Editing an antibody against a tuberculosis L,D-transpeptidase

The target was the catalytic domain of probable L,D-transpeptidase 3 from Mycobacterium tuberculosis, a member of an enzyme family that cross-links the bacterial cell wall. The site spanned strands, loops and short helices, mixing nonpolar surface with charged side chains. The binder was an antibody Fv, a pair of heavy and light variable domains.

Target sequence: VVGVASISQHTFTVSIDGVEEGPPPPLPAPHHRVHFGEDGVMPASMGRPEYPTPVGSYTVLSKERSVIMDSSSVGIPVDDPDGYRLSVDYAVRITSRGLYVHSAPWALPALGLENVSHGCISLSREDAEWYYNAVDIGDPVIVQ

Starting antibody: VH: QITLKESGPTLVKPTQTLTLTCTFSGFSFSTVVILISWIRQPPGKALEWLASIDARDFKFYNPSLKSRLTVTKDTSKNQVVLTMTNMDPVDTATYYCARFVWNSSSYWGQGTLVTVSS VL: DIQMTQSPSSLSTSVGDRVTITCRASQDIFRHLAWYQQKPGKAPKLLIYDASTLQSGVASRFSGSGSGTDFTFTISSLQPEDVATYFCQQRDKFPWTFGQGTKLEIK

This is the structural model for those sequences.
């Protein structure tokens, strides 16, 4: 299972055995049906310009049904005016520093339209759940 | 430290429009993980969520009330404003402004009692 | 809408006793449940979020557990200052909904 995040297109595309899996547009649809064999592109949101998602090739390091994320992972103290601490669901970790592909219901209006995260790859709940259940540790994730 | 304070009229006549202002400080309203929300509590009853707004001006409304509710913000003044039309005596409640982080903490203002009566 | 049902509606017990309050969701909310304390004339105070995470500055005698639809709030040893109404909130789906509350009193 290969995941490809396009920062400029605000998309996350999954391929299984070289076949793209994903829902067809339109945007901003909050529900994509990747697991039904529909080809398409998941609407996604990556890091905003101040906290960009680093371009590169990664592998899935771990999968967690739920994880606590906080702003210290990007150098912002939790008690800073810009700080945060929250639980995220369907988290697929791709860096040791805590970069994830995850469910982000707070980002739903921005998926496929703009990058609003602090570096993580944000998906709708349904798309994140599907990817979480489809992916295995060691699978490649490409950010471009 | 995070503070939120509700201001506006405490007495409103039936059919009038209620406008409440939430003035906040102690945090940056700059990320979409933060919601500033309006919640009300009729005397002796459960809390009811009304509306939320995020830093990118996305708005969420209780579907049972959405035709009567408008939430807006003025980031330069650290304010969020709730407007609720066609007030009725059943809308008598304490109205709270609160800051939520998704799946995480919340901080509440002291609330303001709004009485709807002739 | 997700309905939140609390039990009991009221409770009277002694200082030092263990208090247990339950909250049931009408559908699966995973762990997206918060517990609040509210004293008369005051705003709600968050005690626990995400089912079991203690809010900063909250006494360790307060705890929460559960996942899915069934959640439990516990005060391990009741103190006089714990007289209040306690209620749950689900944050899994809009509209966010609250339990009706449990009024806690000391005998």
């Amino acid at each position: 299972v290969v995941g490809v995040a396009s920062i400029s297109q605000h998309t996350f595309t999954v391929s299984i055995d070289g076949v793209e899996e994903g829902p067809p547009p339109p945007l901003p649809a909050p529900h994509h049906r990747v697991h039904f064999g529909e080809d398409g592109v998941m609407p996604a949101s990556m890091g905003r310009p101040e906290y960009p998602t680093p371009v590169g090739s990664y592998t899935v390091l771990s999968k967690e049904r739920s994880v606590i994320m906080d702003s210290s992972s990007v150098g912002i103290p939790v008690d800073d005016p810009d700080g945060y601490r929250l639980s995220v669901d369907y988290a697929v970790r791709i860096t040791s520093r805590g970069l994830y592909v995850h469910s982000a219901p707070w980002a739903l209006p921005a998926l496929g339209l703009e990058n609003v995260s602090h570096g993580c790859i944000s998906l709708s709940r349904e798309d994140a759940e599907w990817y979480y259940n489809a992916v295995d540790i060691g699978d490649p994730v490409i950010v471009q | 430290q995070i503070t939120l304070k509700e201001s506006g009229p405490t007495l409103v006549k039936p059919t009038q429009t209620l406008t409440l202002t939430c003035t906040f400080s102690g945090f940056s309203f700059s990320t979409v993980v933060i919601l500033i929300s309006w919640i009300r509590q009729p005397p002796g009853k459960a809390l009811e969520w009304l509306a939320s707004i995020d830093a990118r001006d996305f708005k969420f409304y209780n579907p049972s009330l959405k035709s009567r509710l408008t939430v807006t913000k003025d980031t330069s003044k650290n304010q969020v404003v709730l407007t609720m039309t066609n007030m009725d005596p059943v809308d008598t409640a304490t109205y709270y402004c609160a800051r939520f982080v998704w799946n995480s903490s919340s901080y509440w203002g002291q609330g303001t009692l709004v009485t709807v009566s002739s | 809408d997700i309905q939140m049902t609390q039990s009991p509606s009221s409770l009277s017990t002694s200082v030092g006793d263990r208090v247990t309050i339950t909250c049931r969701a009408s559908q699966d909310i995973f762990r997206h449940l918060a517990w609040y304390q509210q004293k008369p004339g005051k705003a709600p105070k968050l005690l626990i979020y995400d089912a079991s995470t203690l809010q900063s500055g909250v006494a360790s005698r307060f705890s929460g557990s559960g996942s899915g639809t069934d959640f439990t709030f516990t005060i391990s040893s009741l103190q006089p200052e714990d007289v209040a109404t306690y209620f749950c909130q689900q944050r899994d789906k809009f509209p966010w909904t609250f339990g009706q509350g449990t009024k806690l009193e000391i005998k």

All structures and effects on binding described here were computed, and none was tested experimentally. Numbering runs sequentially along each chain, rather than by an antibody scheme. Antibody residues are marked heavy or light, and the rest are the target's.

In the starting model, heavy Val33 and heavy Trp102 covered a nonpolar patch formed by Tyr84, Leu86, Pro105 and Trp106. The light chain faced more polar ground around Arg65, Asp89 and Arg125. Each design was made from the best one so far, called the template.

Given heavy V33I/W102L and light F30D, the first design was expected to fall far short of the template in binding. Both heavy edits altered residues on the nonpolar patch, while the light edit put an acid where a ring had rested against Arg65, Ser66 and Asp89. Poorer packing and repulsion from Asp89 were plausible costs, but the complex could not be modeled reliably enough to tell.

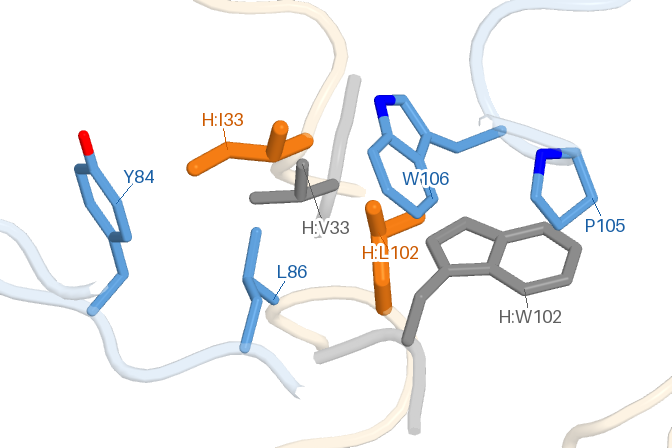
Heavy V33I/W102L beside Tyr84, Leu86, Pro105 and Trp106, with old side chains in gray, new ones in orange and target residues in blue. Here and below, any dashes link polar atoms that lie close in one sampled model; some don't hold up in repeat predictions, and the text doesn't count them.

Heavy S28F/F58M with light D92Q was evaluated next, and the prediction was strongly unfavorable. Heavy Ser28 had only grazed Asp82, but heavy Phe58 had lain against Pro109, and light Asp92 had formed a salt bridge with Arg125. Giving up a ring and a charge pair may have been too much, though the antibody's new placement was too uncertain to interpret.

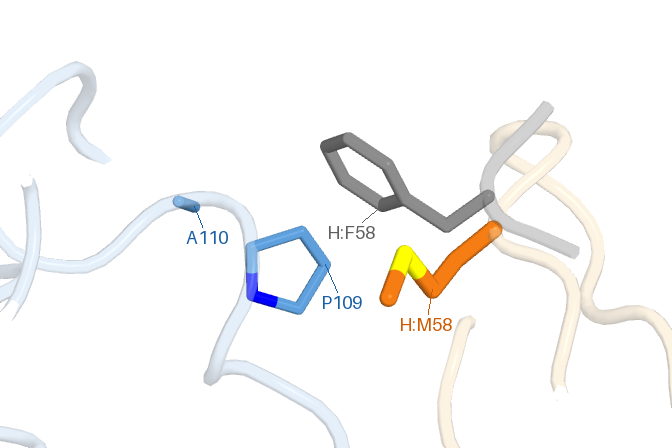
Heavy F58M beside target Pro109 and Ala110.

The design with heavy V101I and light F30R was predicted to bind far less avidly than the template. Heavy Val101 had made only glancing contact with Leu86. The light edit replaced the ring next to Arg65 with another positive charge, a possible source of repulsion. Again no dependable arrangement emerged, and the starting antibody remained the template.

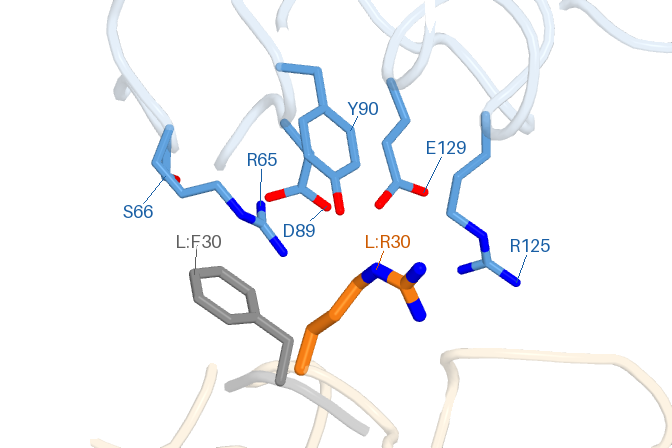
Light F30R among target residues including Arg65, Ser66, Asp89 and Arg125.

For heavy S28R/V101I with light F30Y, the computed verdict was beneficial. Heavy Arg28 lay against Pro81 and Asp82, making a backbone hydrogen bond with the first and a salt bridge with the second. Heavy Ile101, one carbon larger than valine, reached Tyr84, and light Tyr30 kept a ring against Arg65 and Ser66. Since the previous design also carried heavy V101I, its trouble probably came from light Arg30. All three edits entered the template.

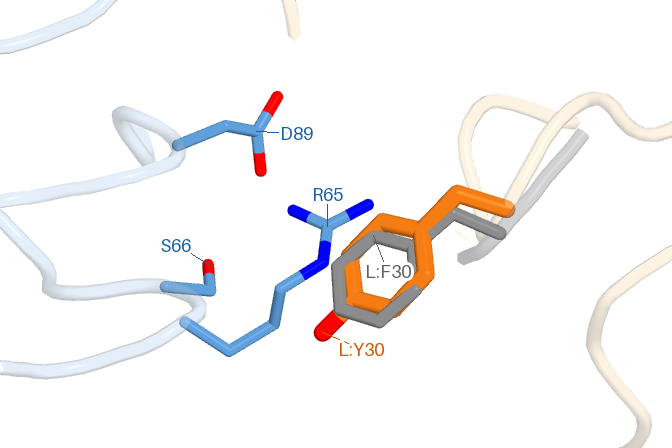
Light F30Y beside target Arg65, Ser66 and Asp89.

Heavy R28S with light Y30F gave essentially no change in predicted binding. Heavy Ser28 hydrogen-bonded to Asp82 in place of the salt bridge, and light Phe30 covered much the same surface as tyrosine. These reversions left heavy V101I as the only difference from the start, suggesting that it supplied much of the earlier gain. The template kept heavy Arg28 and light Tyr30.

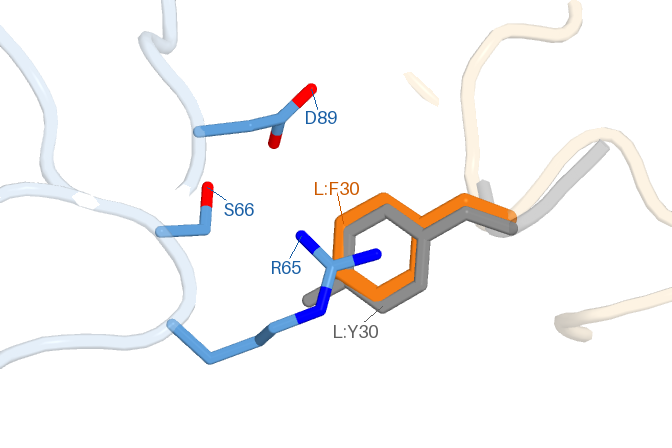
Light Y30F beside target Arg65, Ser66 and Asp89.

Given light H32R/D92E, the next design was expected to bind less well than the template. Light Arg32 turned a hydrogen bond with Asp89 into a salt bridge and also bonded to Ser87, but came close to positive Arg65. Light Glu92 still paired with Arg125, yet approached negative Asp89. Where opposite charges sit so close together, longer charged side chains may pick up repulsion along with attraction.

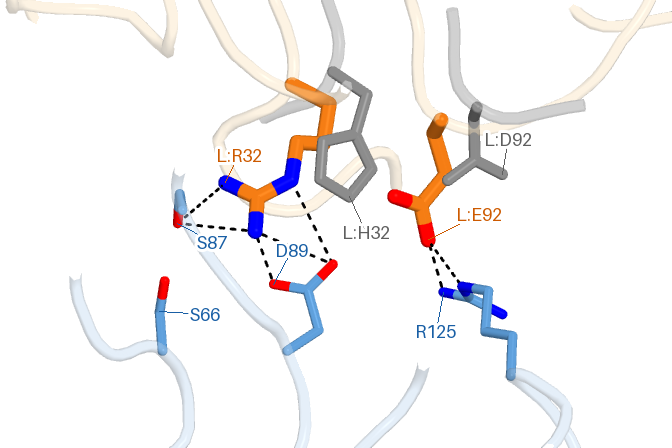
Light H32R/D92E with target Ser66, Ser87, Asp89 and Arg125.

Heavy F58H/F60Y was assessed, and the prediction was favorable. Both phenylalanines had rested on Pro109, and both replacements stayed there, although heavy His58 no longer reached Ala110. Aromatic rings pair well with proline, and more polar ones may have suited this spot, but the contacts did not clearly explain the gain. Both edits were carried forward.

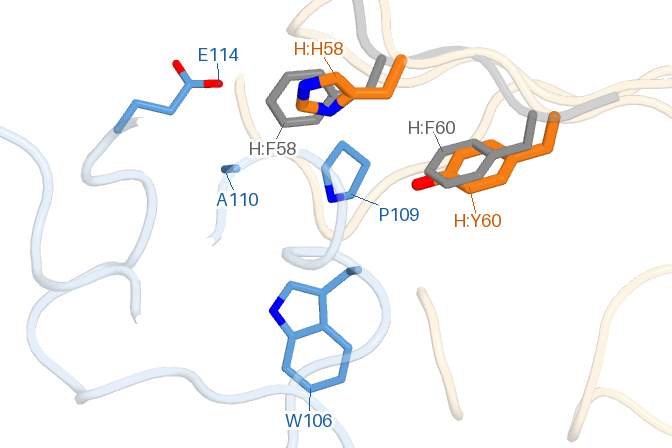
Heavy F58H/F60Y with target Trp106, Pro109, Ala110 and Glu114.

The antibody with heavy R56F/I101D/S104W was predicted to bind about as avidly as the template. Heavy Phe56 retained contact with Val116 but gave up the salt bridge to Glu114, and heavy Asp101 lost the packing against Tyr84. Heavy Trp104 traded serine's hydrogen bond to the Arg85 backbone for broad contact with Ile68, Arg85, Leu86 and Ser87. That extra surface may have offset the losses. The template stayed as it was.

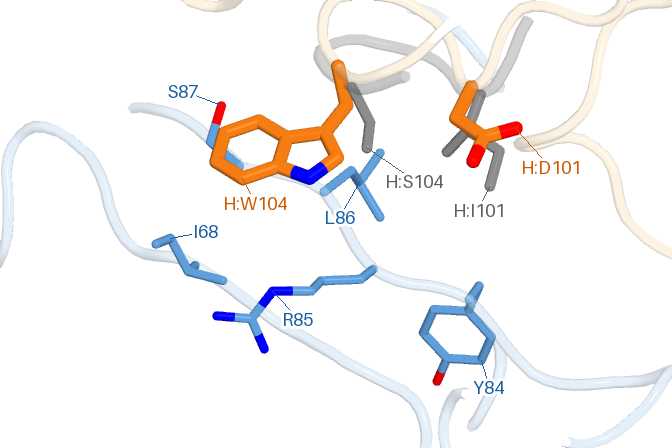
Heavy I101D/S104W with target Ile68, Tyr84, Arg85, Leu86 and Ser87.

For heavy D54N/S105E with light R91Q, the modeled effect was inconsequential. Heavy residue 54 just brushed Trp106 in either form, and the other two positions had no lasting contact with the target. Elsewhere, light Tyr49 gained a hydrogen bond to Arg85 while heavy Asn103 lost its bond to the Ser87 backbone, perhaps an even trade. This design was not adopted.

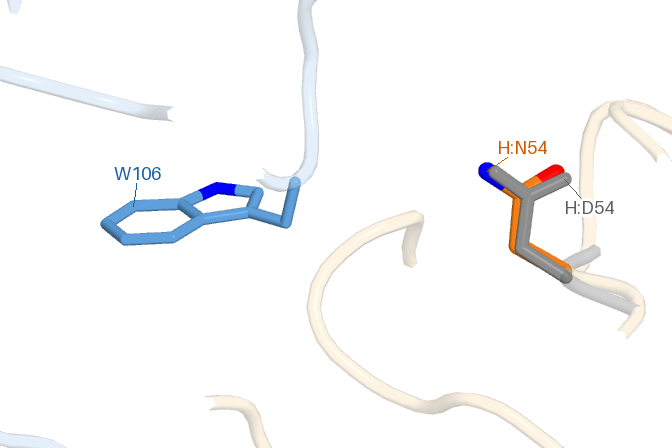
Heavy D54N beside target Trp106.

Heavy R28L with light D92Q made a worse predicted binder. Both new residues hydrogen-bonded to the target through their backbones, but the salt bridges to Asp82 and Arg125 were gone. Because losing heavy Arg28 had been tolerated with serine, the missing light-chain acid was the likelier cause, although leucine could have carried its own cost.

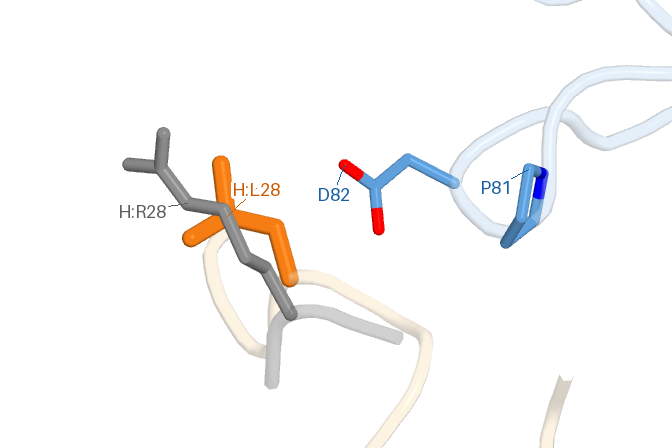
Heavy R28L beside target Pro81 and Asp82.

Given heavy Y60I and light Y30L, binding was expected to fall short of the template's. Heavy Ile60 still met Pro109, whereas light Leu30 left Arg65 and Ser66 and lay against Asp89 and Arg125. The salt bridge from heavy Arg28 to Asp82 also disappeared. Branched side chains seemed a poor substitute for a flat ring in at least one of these positions.

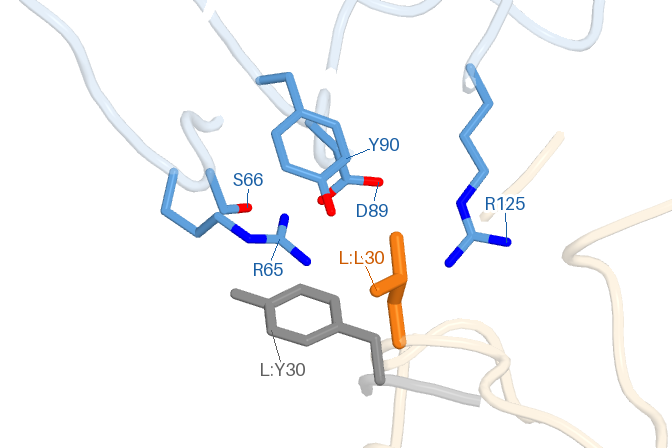
Light Y30L with target Arg65, Ser66, Asp89, Tyr90 and Arg125.

Heavy D54N/S105E was evaluated as a pair, and the prediction was slightly favorable. Heavy Asn54 skimmed Trp106 as aspartate had, and heavy Glu105, like serine, found no steady partner, so direct contacts left the small gain unexplained. Comparison with the earlier triple edit hinted that light Arg91 was worth retaining. The pair joined the template.

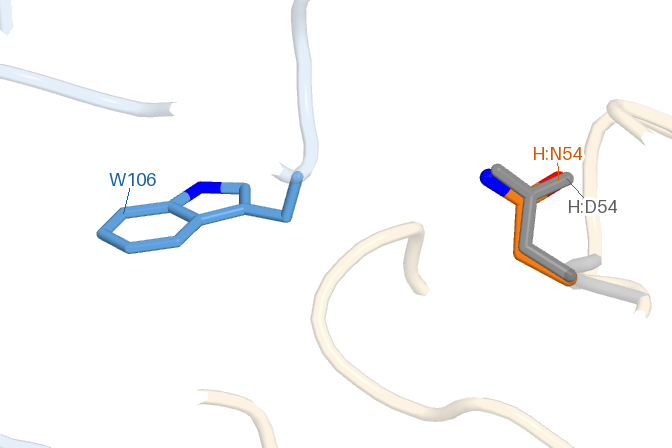
Heavy D54N shown with target Trp106.

The design with heavy R28S/W102Y was predicted to bind less avidly than the template. Heavy Ser28 again replaced the Asp82 salt bridge with hydrogen bonding. Heavy Tyr102 still touched Pro105 and Trp106, but offered a smaller ring than tryptophan. With heavy R28S tolerated earlier, suspicion fell mainly on the loss of heavy Trp102, though that edit was not tested alone.

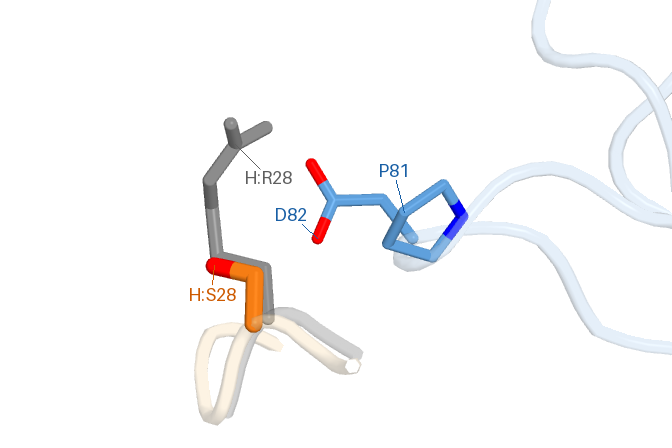
Heavy R28S beside target Pro81 and Asp82.

For heavy R28L/S30H/N103T, the computed verdict was detrimental. Heavy Leu28 stayed against Pro81 and Asp82 without a salt bridge, and heavy His30 kept the backbone bond to Arg48 but lost serine's bond to Asp82. Heavy Thr103 scarcely reached Ser87, whose backbone asparagine had hydrogen-bonded. These polar losses probably added up, and the edits were dropped.

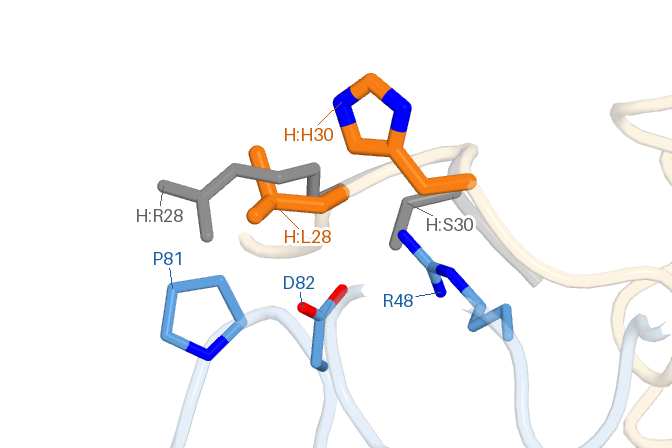
Heavy R28L/S30H with target Arg48, Pro81 and Asp82.

The best design overall carried heavy S28R/D54N/F58H/F60Y/V101I/S105E and light F30Y. It was predicted to bind far better than the starting antibody, with a confidently modeled interface.

Final antibody: VH: QITLKESGPTLVKPTQTLTLTCTFSGFRFSTVVILISWIRQPPGKALEWLASINARDHKYYNPSLKSRLTVTKDTSKNQVVLTMTNMDPVDTATYYCARFIWNSESYWGQGTLVTVSS VL: DIQMTQSPSSLSTSVGDRVTITCRASQDIYRHLAWYQQKPGKAPKLLIYDASTLQSGVASRFSGSGSGTDFTFTISSLQPEDVATYFCQQRDKFPWTFGQGTKLEIK

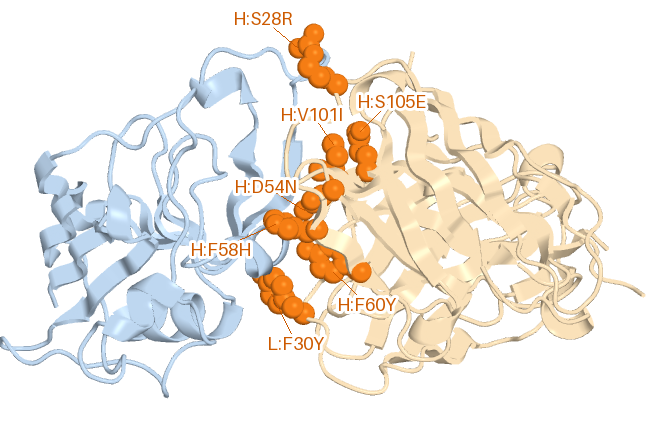
The whole final complex, with the target in pale blue, the antibody in pale orange and side chains that differ from the start as orange spheres.

For this target, the predictions favored nonpolar cover over Tyr84, Leu86, Pro105 and Trp106, with valine at heavy 33, isoleucine at heavy 101 and tryptophan at heavy 102. They also favored rings on either side: histidine and tyrosine at heavy 58 and 60 near Pro109, and phenylalanine or tyrosine at light 30 against Arg65 and Ser66.

Around those contacts, the preferred models paired light Asp92 with Arg125, light His32 with Asp89, and heavy Asn103 and heavy Ser104 with the backbone of Ser87 and Arg85. They offered Asp82 polar partners at heavy 28 and 30, and Glu114 a salt bridge from heavy Arg56, although heavy 56, 101 and 104 tolerated a joint replacement. Most edits were tested in groups, so individual blame remained tentative. Still, the predictions argued against shrinking heavy Trp102, putting a charged or aliphatic residue at light 30, neutralizing light Asp92, or extending long charged side chains into the mixed charges of Arg65, Asp89 and Arg125.